The target was the ribosomal silencing factor RsfS from unclassified Candidatus Melainabacteria.

Target sequence: MGLNDLDFAFIAANAANEKKGENILLLDVSKLTVISDYFLIVTAKSIPQIEAISKHIEETLLKLNYKMISKEGFVGSNWIVLDFGNLIVHIMSEKERNYYKLERFWSNGIIIDKKKWEKAS

Starting antibody Fv, with VH and VL each numbered sequentially: VH: EVQLQESGPGLVQPSQSLSITCTVSGFSLTSNSIHWVRQSPGKGLEWLGVIGKKGKTSYNAAFISRLSISKDNSKSQVFFKMNSLQTNDTAIYFCVRLRFLDYDKAYWGQGTLVTVSA VL: DVLMTQTPLSLPVSLGDQASISCRSSQTVDDVFGLNTLEWYLQKPGQSPKLLIYKTSNRASGVPDRFSGSGSGTDFTLKISRVEAADLGVYYCFQRRLDTYTFGGGTKLEIK

Predicted complex (target, then binder):
């Protein structure tokens, strides 16, 4: 049964992909920061898609008893953040993604290739 | 109920080391980071460092040479140690639970006064 | 290496006055959730600091709307539209930037 945080990060990435999330980036930041181990960054085309991806990730992980600690981003938001502790998920419009460029905070992070996480589903 | 309680020596002589224990309840150290902050008359609030969920630490650059933070998850205790104290290290020392999100859910201990005097 | 400069250090007011407190950071704030944000805290005598404002302008739960935060880049302001006795204390700006957390020097709001 031993799913670890990396397994849950893979599951979250696949859940985003199932809802047509774009530019899905999964980063291992466990050696860079005390904040978390994995960052998942997803681009969505519309506010309804942001909500759909957010809901799907949360529900998928909850079925595996990986509970969300907190969520930020609400009514009319083009940027939702899901905090699962050792996994942080950002779901953003293209405009917000391009403006903030979150990956710049983790330039020394390890990108986990799509080939690796897509197979874990 | 979330609680943090600091326990320290009260009085320390110059050049000695300071050890403070933060005992927490109502939450797990494996899912929460613990920060250390002090408050002094001359400098107000100063952030000192953090220990993360998996034990990684990050320290204020001004203190990194003399500060170490560790923890025992099974005892719900976080340990603060600072070497080479001087009189300007006299302060109230706090342990604090800060969350990545949920900014309103910051919980502070009561603080413990440490006086550095010959 | 973030340096936060608060002005003024002491702000005497009469009850009912507007108060304005400035904070300047040596590092740009862009209010990225949890990674690079500007916050304001109030510490009343004998109490631990309490959050007033997060991400520059968002009031924490239970904070009255007479408190407002504003600013961008490196320059930030906290305003209190009508000071009440309960508002007296020391105000701190605070920046979270990755694993680094920095308080400003504080502004004591006190009665003339």
């Amino acid at each position: 049964m031993g799913l670890n945080d990396l397994d849950f990060a893979f599951i979250a990435a696949n859940a985003a992909n199932e809802k047509k999330g774009e530019n899905i980036l999964l980063l291992d930041v466990s050696k860079l920061t005390v904040i978390s181990d994995y960052f998942l960054i997803v681009t969505a085309k519309s506010i309804p898609q942001i909500e759909a991806i957010s809901k799907h990730i949360e529900e998928t992980l909850l079925k595996l008893n990986y509970k969300m600690i907190s969520k930020e981003g609400f009514v009319g938001s083009n940027w939702i953040v899901l905090d699962f502790g050792n996994l942080i998920v950002h779901i953003m419009s293209e405009k917000e993604r391009n403006y903030y460029k979150l990956e710049r905070f983790w330039s020394n992070g390890i990108i986990i290739d799509k080939k690796k996480w897509e197979k874990a589903s | 109920e979330v609680q943090l309680q600091e326990s320290g020596p009260g009085l320390v002589q110059p050049s000695q080391s300071l050890s403070i224990t933060c005992t927490v309840s109502g939450f797990s150290l494996t899912s929460n980071s613990i920060h250390w902050v002090r408050q002094s008359p001359g400098k107000g609030l100063e952030w000192l460092g953090v220990i993360g969920k998996k034990g990684k630490t990050s320290y204020n650059a001004a203190f990194i040479s003399r500060l170490s933070i560790s923890k025992d998850n099974s005892k719900s205790q976080v340990f603060f140690k600072m070497n080479s104290l001087q009189t300007n290290d006299t302060a109230i020392y706090f342990c604090v639970r800060l969350r990545f999100l949920d900014y309103d859910k910051a919980y502070w201990g009561q603080g413990t006064l440490v006086t550095v005097s010959a | 290496d973030v340096l936060m400069t608060q002005t003024p250090l002491s702000l005497p007011v009469s009850l009912g006055d507007q108060a304005s407190i400035s904070c300047r950071s040596s590092q740009t704030v862009d209010d990225v959730f949890g990674l690079n944000t500007l916050e304001w805290y109030l510490q009343k005598p004998g109490q631990s600091p309490k959050l007033l404002i997060y991400k520059t302008s968002n009031r924490a739960s239970g904070v009255p709307d007479r408190f407002s935060g504003s600013g961008s880049g490196t320059d930030f302001t906290l305003k209190i539209s009508r000071v009440e006795a309960a508002d007296l204390g020391v105000y701190y700006c605070f920046q979270r930037r990755l694993d680094t957390y920095t308080f400003g020097g504080g502004t004591k709001l006190e009665i003339k």

All structures and effects on binding described here were computed, and none has been tested by experiment.

The first step checked VH R99I in silico, and it looked like a severe downgrade from the starting design. VH Arg99, in CDR-H3, had packed against target Ile69, whereas with isoleucine the Fv could not be placed reliably on the target. That one contact did not explain so large a loss, though the length or charge of arginine may have mattered. The starting design remained the parent.

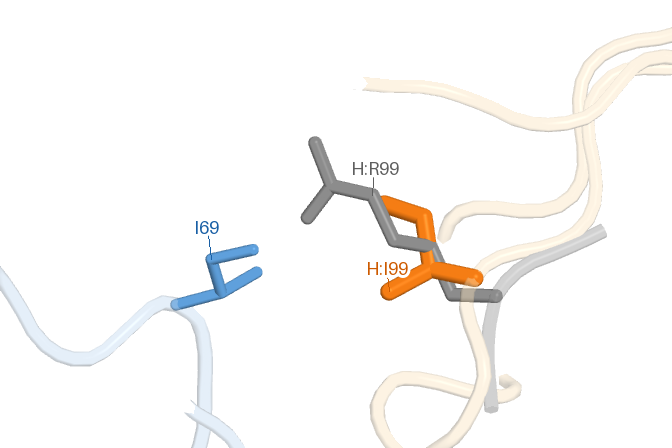
VH R99I is shown beside target Ile69, with the old side chain in gray, the new one in orange and the target's residues in blue. Each close-up shows one of several predicted models, with close polar atoms joined by dashes; the description keeps to bonds found in a majority of the models.

Judged against the parent, the VH K56Q variant had a looser predicted hold on the target. VH Lys56, in CDR-H2, had lain against target Val34 and donated a hydrogen bond to the backbone of target Lys31. Glutamine kept the packing but lost the bond, which suggested that a shorter, neutral side chain served this target loop less well. The swap was dropped.

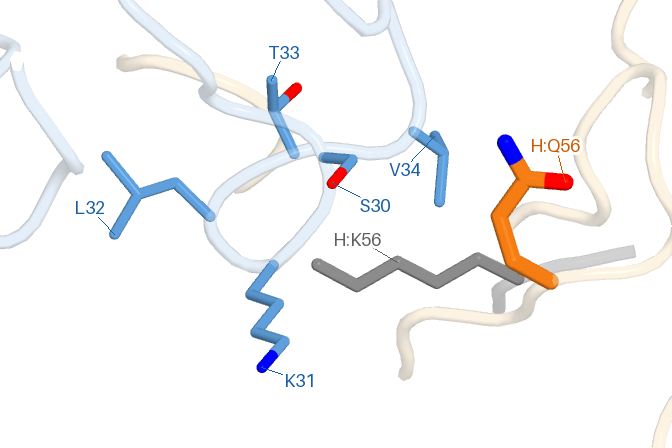
VH K56Q is shown with the target loop from Ser30 to Val34.

Carrying VH K53G + VH K56R + VL L35R + VL R97Q, the modeled complex appeared more stable than the parent. VH Arg56 hydrogen-bonded to the backbone of target Ser30, Thr33 and Ser36, packed on target Ser30 and Val34, and formed a salt bridge with target Asp37. A guanidinium group can donate several hydrogen bonds at once, which suits a loop offering carbonyls beside an acid. VH Gly53 gave up the lysine's bonds to the backbone of target Ile35 and Gly85. VL Arg35 traded packing on target Phe39 and Trp106 for a salt bridge with target Glu72 and contact with target Trp79 and Tyr100. Neither residue at VL position 97 engaged the target consistently.

The pose also shifted, bringing the backbone of VH Thr30 into a hydrogen bond with target Asn86 and drawing VL Val32 away from target Trp79, Tyr100 and Leu102. No single swap could be credited, and all four passed into the new parent.

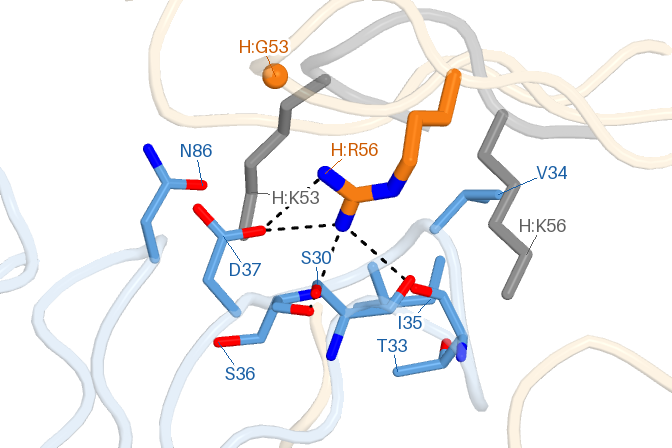
VH K56R and VH K53G are shown with target Ser30, Thr33 to Asp37, and Asn86.

If VH T30S + VH N32H + VH F100Y + VL D99G were made, the model indicated, binding would probably be compromised. VH Ser30 preserved the backbone bond to target Asn86, and VH His32 packed on target Ile69, which asparagine had only grazed. VH Phe100 had rested on target Ile35 and Ile88, while the tyrosine met target Phe39, Ile88 and His90 and hydrogen-bonded to the histidine. The clearest loss was in CDR-L3, where VL Asp99 had bonded to target Thr33 and the backbone of target Val34, and glycine did neither. That loss may have outweighed the gains, although the swaps could not be separated here. The parent was kept.

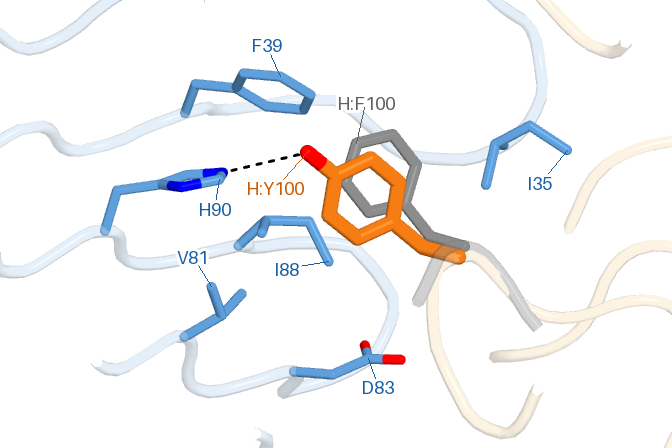
VH F100Y is shown among target Ile35, Phe39, Val81, Asp83, Ile88 and His90.

Computationally, VH R56L + VH R99K + VH F100K + VH L101I looked like a major downgrade, and no dependable pose emerged. In the parent, VH Arg56 held its network of hydrogen bonds, VH Arg99 now formed a salt bridge with target Asp83, and VH Phe100 and Leu101 supplied nonpolar packing. Leucine has no side-chain donors, and a lysine between target Ile35 and Ile88 would put a charge on a greasy surface. Either could have contributed, and none of the four swaps was retained.

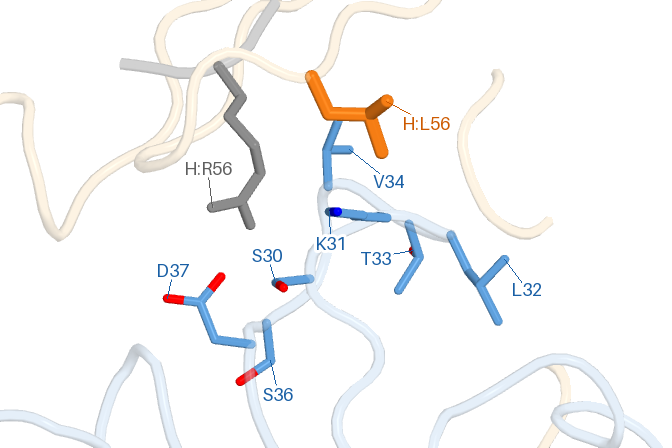
VH R56L is shown with target Ser30 to Val34, Ser36 and Asp37.

With VH L101V alone, the predicted grip on the target was firmer than the parent's. The leucine had packed against target Ser70, Lys71, Val81 and Asp83. Valine kept all of these and also touched target Glu72. The smaller, branched side chain may have sat more snugly against these strands, although the contacts changed too little to establish a reason. This variant became the parent.

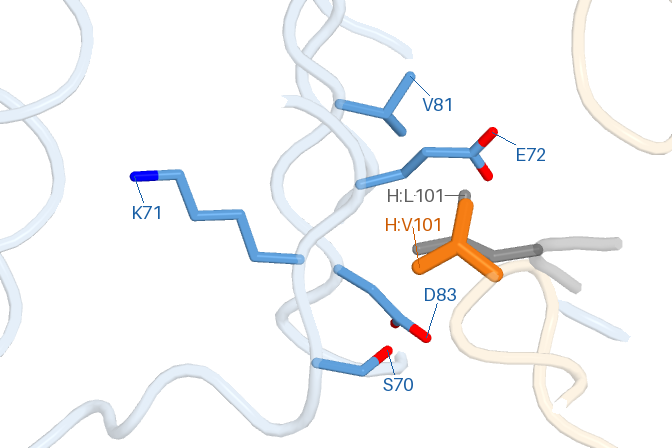
VH L101V is shown against target Ser70, Lys71, Glu72, Val81 and Asp83.

The complex bearing VH T57F + VL F33I + VL R35F + VL D99E was computed to be less stable than the parent. VH position 57 only brushed target Val34 with either side chain. VL Ile33 retained the phenylalanine's contacts with target His90 and Leu102 but exchanged target Trp79 for Phe39. VL Phe35 also reached target Phe39, replacing an arginine that had no persistent contact in this parent's model. VL Glu99 lost the aspartate's bonds to target Thr33 and Val34, hinting that the right charge at a different length was not enough. VH Val101 also slipped off target Ser70 and Lys71. With the blame unassigned, the whole set was discarded.

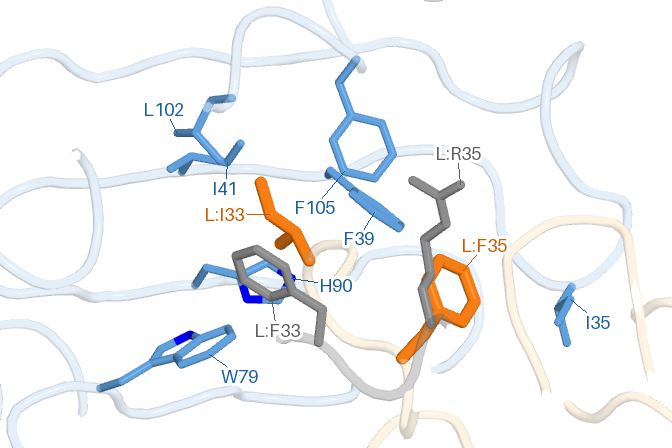
VL F33I and VL R35F are shown near target Ile35, Phe39, Ile41, Trp79, His90, Leu102 and Phe105.

Were VH G52L introduced, predicted binding would be badly compromised. VH Gly52 had made only glancing contact with target Val34, and leucine packed on both target Val34 and Ile35, but the Fv moved. New backbone bonds formed elsewhere, while VH Thr30 lost target Asn86, VH Val50 lost target Val34, and VH Lys54 lost its salt bridge to target Asp5. Glycine had probably allowed a close approach that a bulky side chain prevented, and it stayed in the parent.

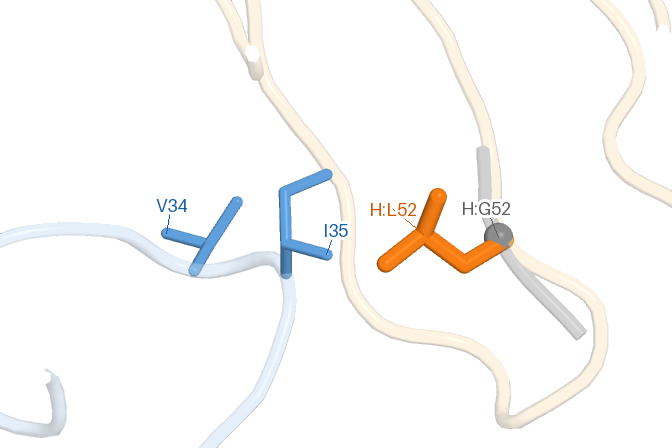
VH G52L is shown beside target Val34 and Ile35, with the old binder laid onto the new pose.

Checked in silico, VL D30E looked like a wash. This CDR-L1 aspartate had lightly touched target Arg104, and the glutamate was just as marginally in contact with target Lys101. Neither acid formed a steady salt bridge here, which probably made the extra methylene unimportant. The parent was unchanged.

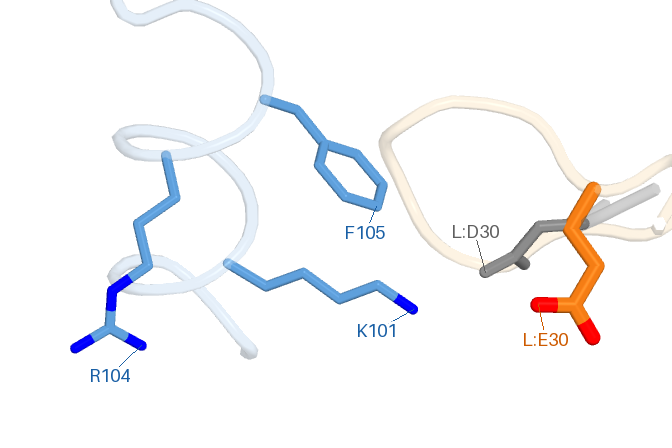
VL D30E is shown near target Lys101, Arg104 and Phe105.

Set beside the parent, the VH Y103R variant was predicted to hold the target neither more firmly nor more loosely. Tyrosine and arginine both merely skimmed target Glu72. Placing a positive charge near an acid evidently did not suffice to make a salt bridge, and VH Tyr103 was retained.

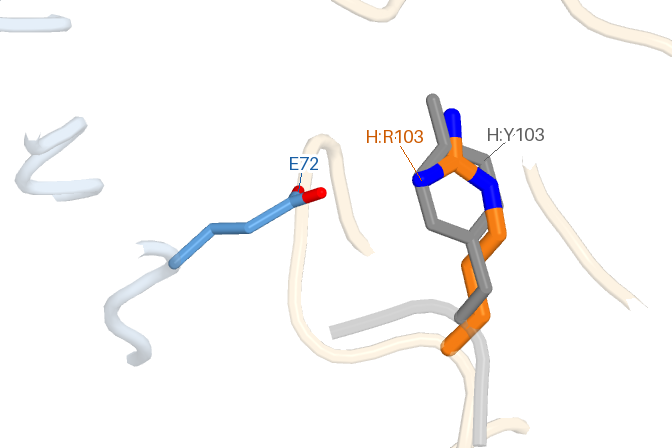
VH Y103R is shown with target Glu72.

With VH K54H + VH R56H + VL D30W + VL L98S, the modeled complex appeared far less stable than the parent. VH His54 made hydrogen bonds to target Asp5, Asp37 and Asn86 in place of the lysine's salt bridges to the two aspartates. Of the arginine's many contacts, VH His56 kept only the packing on target Val34. VL Trp30 gained target Phe105, but VL Ser98 lost the leucine's packing on target Leu32 and Thr33. Histidine is short and mostly neutral, so weaker pairing with the target's acids was a plausible contributor. None of these swaps went forward.

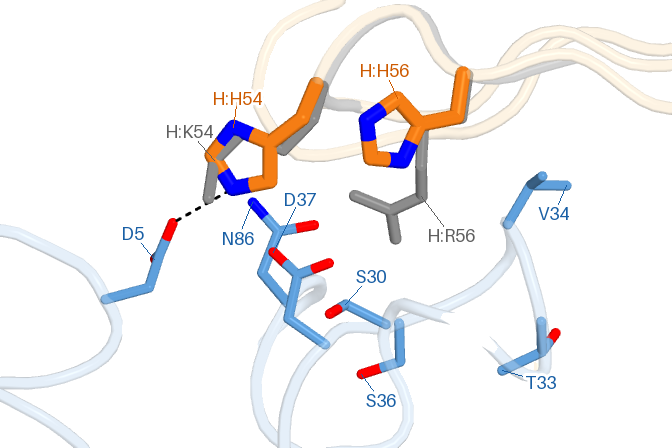
VH R56H and VH K54H are shown with target Asp5, Ser30, Thr33, Val34, Ser36, Asp37 and Asn86.

If VH F100Y were made on its own, computed binding would probably be improved. In this parent the phenylalanine packed on target Phe39, Ile88 and His90. Tyrosine kept those contacts, added target Ile35 and Val81, and hydrogen-bonded to target His90, while VL Leu98 also gained target Ile35. The site appeared to suit an aromatic ring with a polar tip. This suggested that the earlier setback involving VH F100Y had come from its companion swaps, although the parent had since changed. The tyrosine was carried forward.

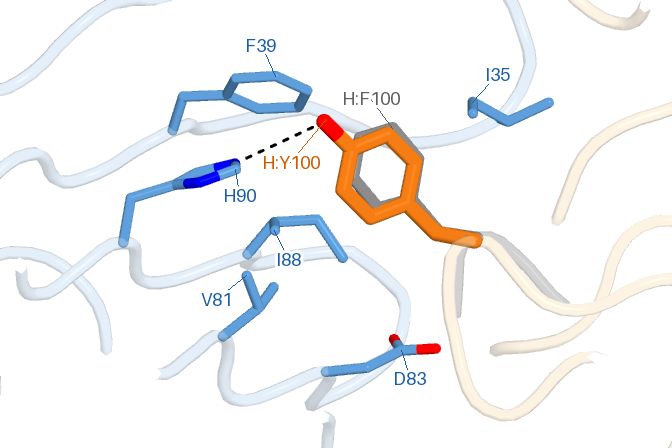
VH F100Y is shown with target Ile35, Phe39, Val81, Asp83, Ile88 and His90.

In simulation, VH G53D + VH V101P + VL L98E + VL D99V looked like a steep downgrade, and the model could not settle on a pose. The set placed an acid where VH Gly53 had approached target Val34 and Asn86, and another where VL Leu98 had packed on target Thr33 and Ile35. Proline could have distorted CDR-H3, and valine could not reproduce the side-chain hydrogen bonding of VL Asp99. Any of these might have been responsible, and the parent stood.

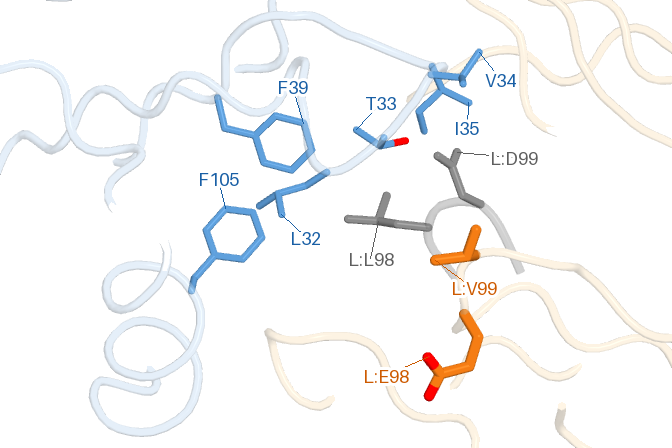
VL D99V and VL L98E are shown near target Leu32 to Ile35, Phe39 and Phe105, with the variant laid onto the earlier design's pose.

Judged against the parent, the VH R56E variant had a much looser predicted hold. Glutamate still packed on target Val34, but it lost the arginine's three backbone partners and brought a like charge close to target Asp37. The salt bridge from VH Lys54 to target Asp5 also disappeared, as did the contact between VH Tyr100 and target Phe39. Together with the result for glutamine, this pointed to a need for a long, positively charged donor. The swap was rejected.

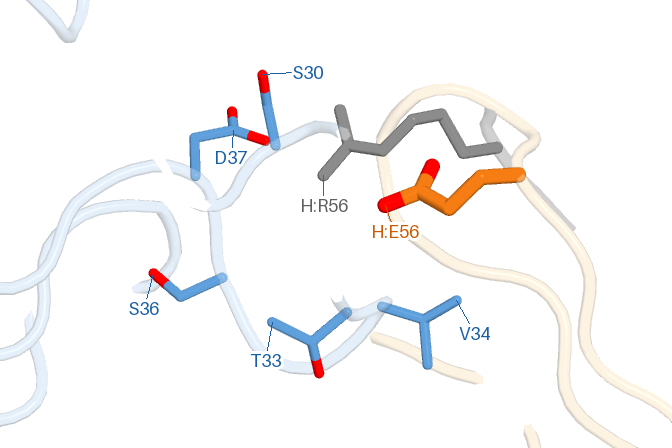
VH R56E is shown with target Ser30, Thr33, Val34, Ser36 and Asp37.

The best design overall carried VH K53G + VH K56R + VH F100Y + VH L101V + VL L35R + VL R97Q, and it was predicted to bind far better than the starting Fv.

Final sequence: VH: EVQLQESGPGLVQPSQSLSITCTVSGFSLTSNSIHWVRQSPGKGLEWLGVIGGKGRTSYNAAFISRLSISKDNSKSQVFFKMNSLQTNDTAIYFCVRLRYVDYDKAYWGQGTLVTVSA VL: DVLMTQTPLSLPVSLGDQASISCRSSQTVDDVFGRNTLEWYLQKPGQSPKLLIYKTSNRASGVPDRFSGSGSGTDFTLKISRVEAADLGVYYCFQRQLDTYTFGGGTKLEIK

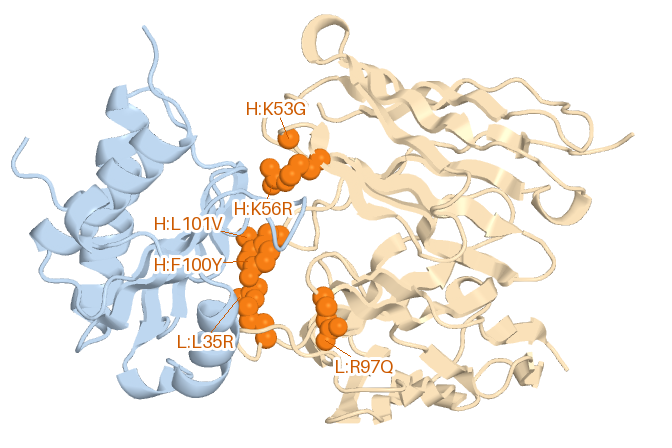
The whole final complex is shown with the target in pale blue, the binder in pale orange and the side chains that differ from the start as orange spheres.

The predictions favored a binder that gripped the target loop from Ser30 to Asp37 from both chains. VH Arg56 supplied backbone hydrogen bonds and a salt bridge, VH Lys54 paired with target Asp5 and Asp37, VL Asp99 bonded to target Thr33 and Val34, and VL Leu98 added nonpolar packing. Against the target's strands, they favored tyrosine at VH 100 to combine packing with a bond to target His90, a compact valine at VH 101, and arginine at VH 99 beside target Ile69 and Asp83. In the final model, VL Phe33 covered the patch around target Phe39 and Trp79, and VL Arg35 and Lys55 paired with target Glu72, though none was tested alone.

The predictions argued most clearly against bulk at VH 52, a neutral or acidic residue at VH 56, and isoleucine at VH 99. Every variant that replaced VL Asp99 also fared worse, but always alongside other swaps. The single swaps at the fringe, at VL 30 and VH 103, offered no predicted gain.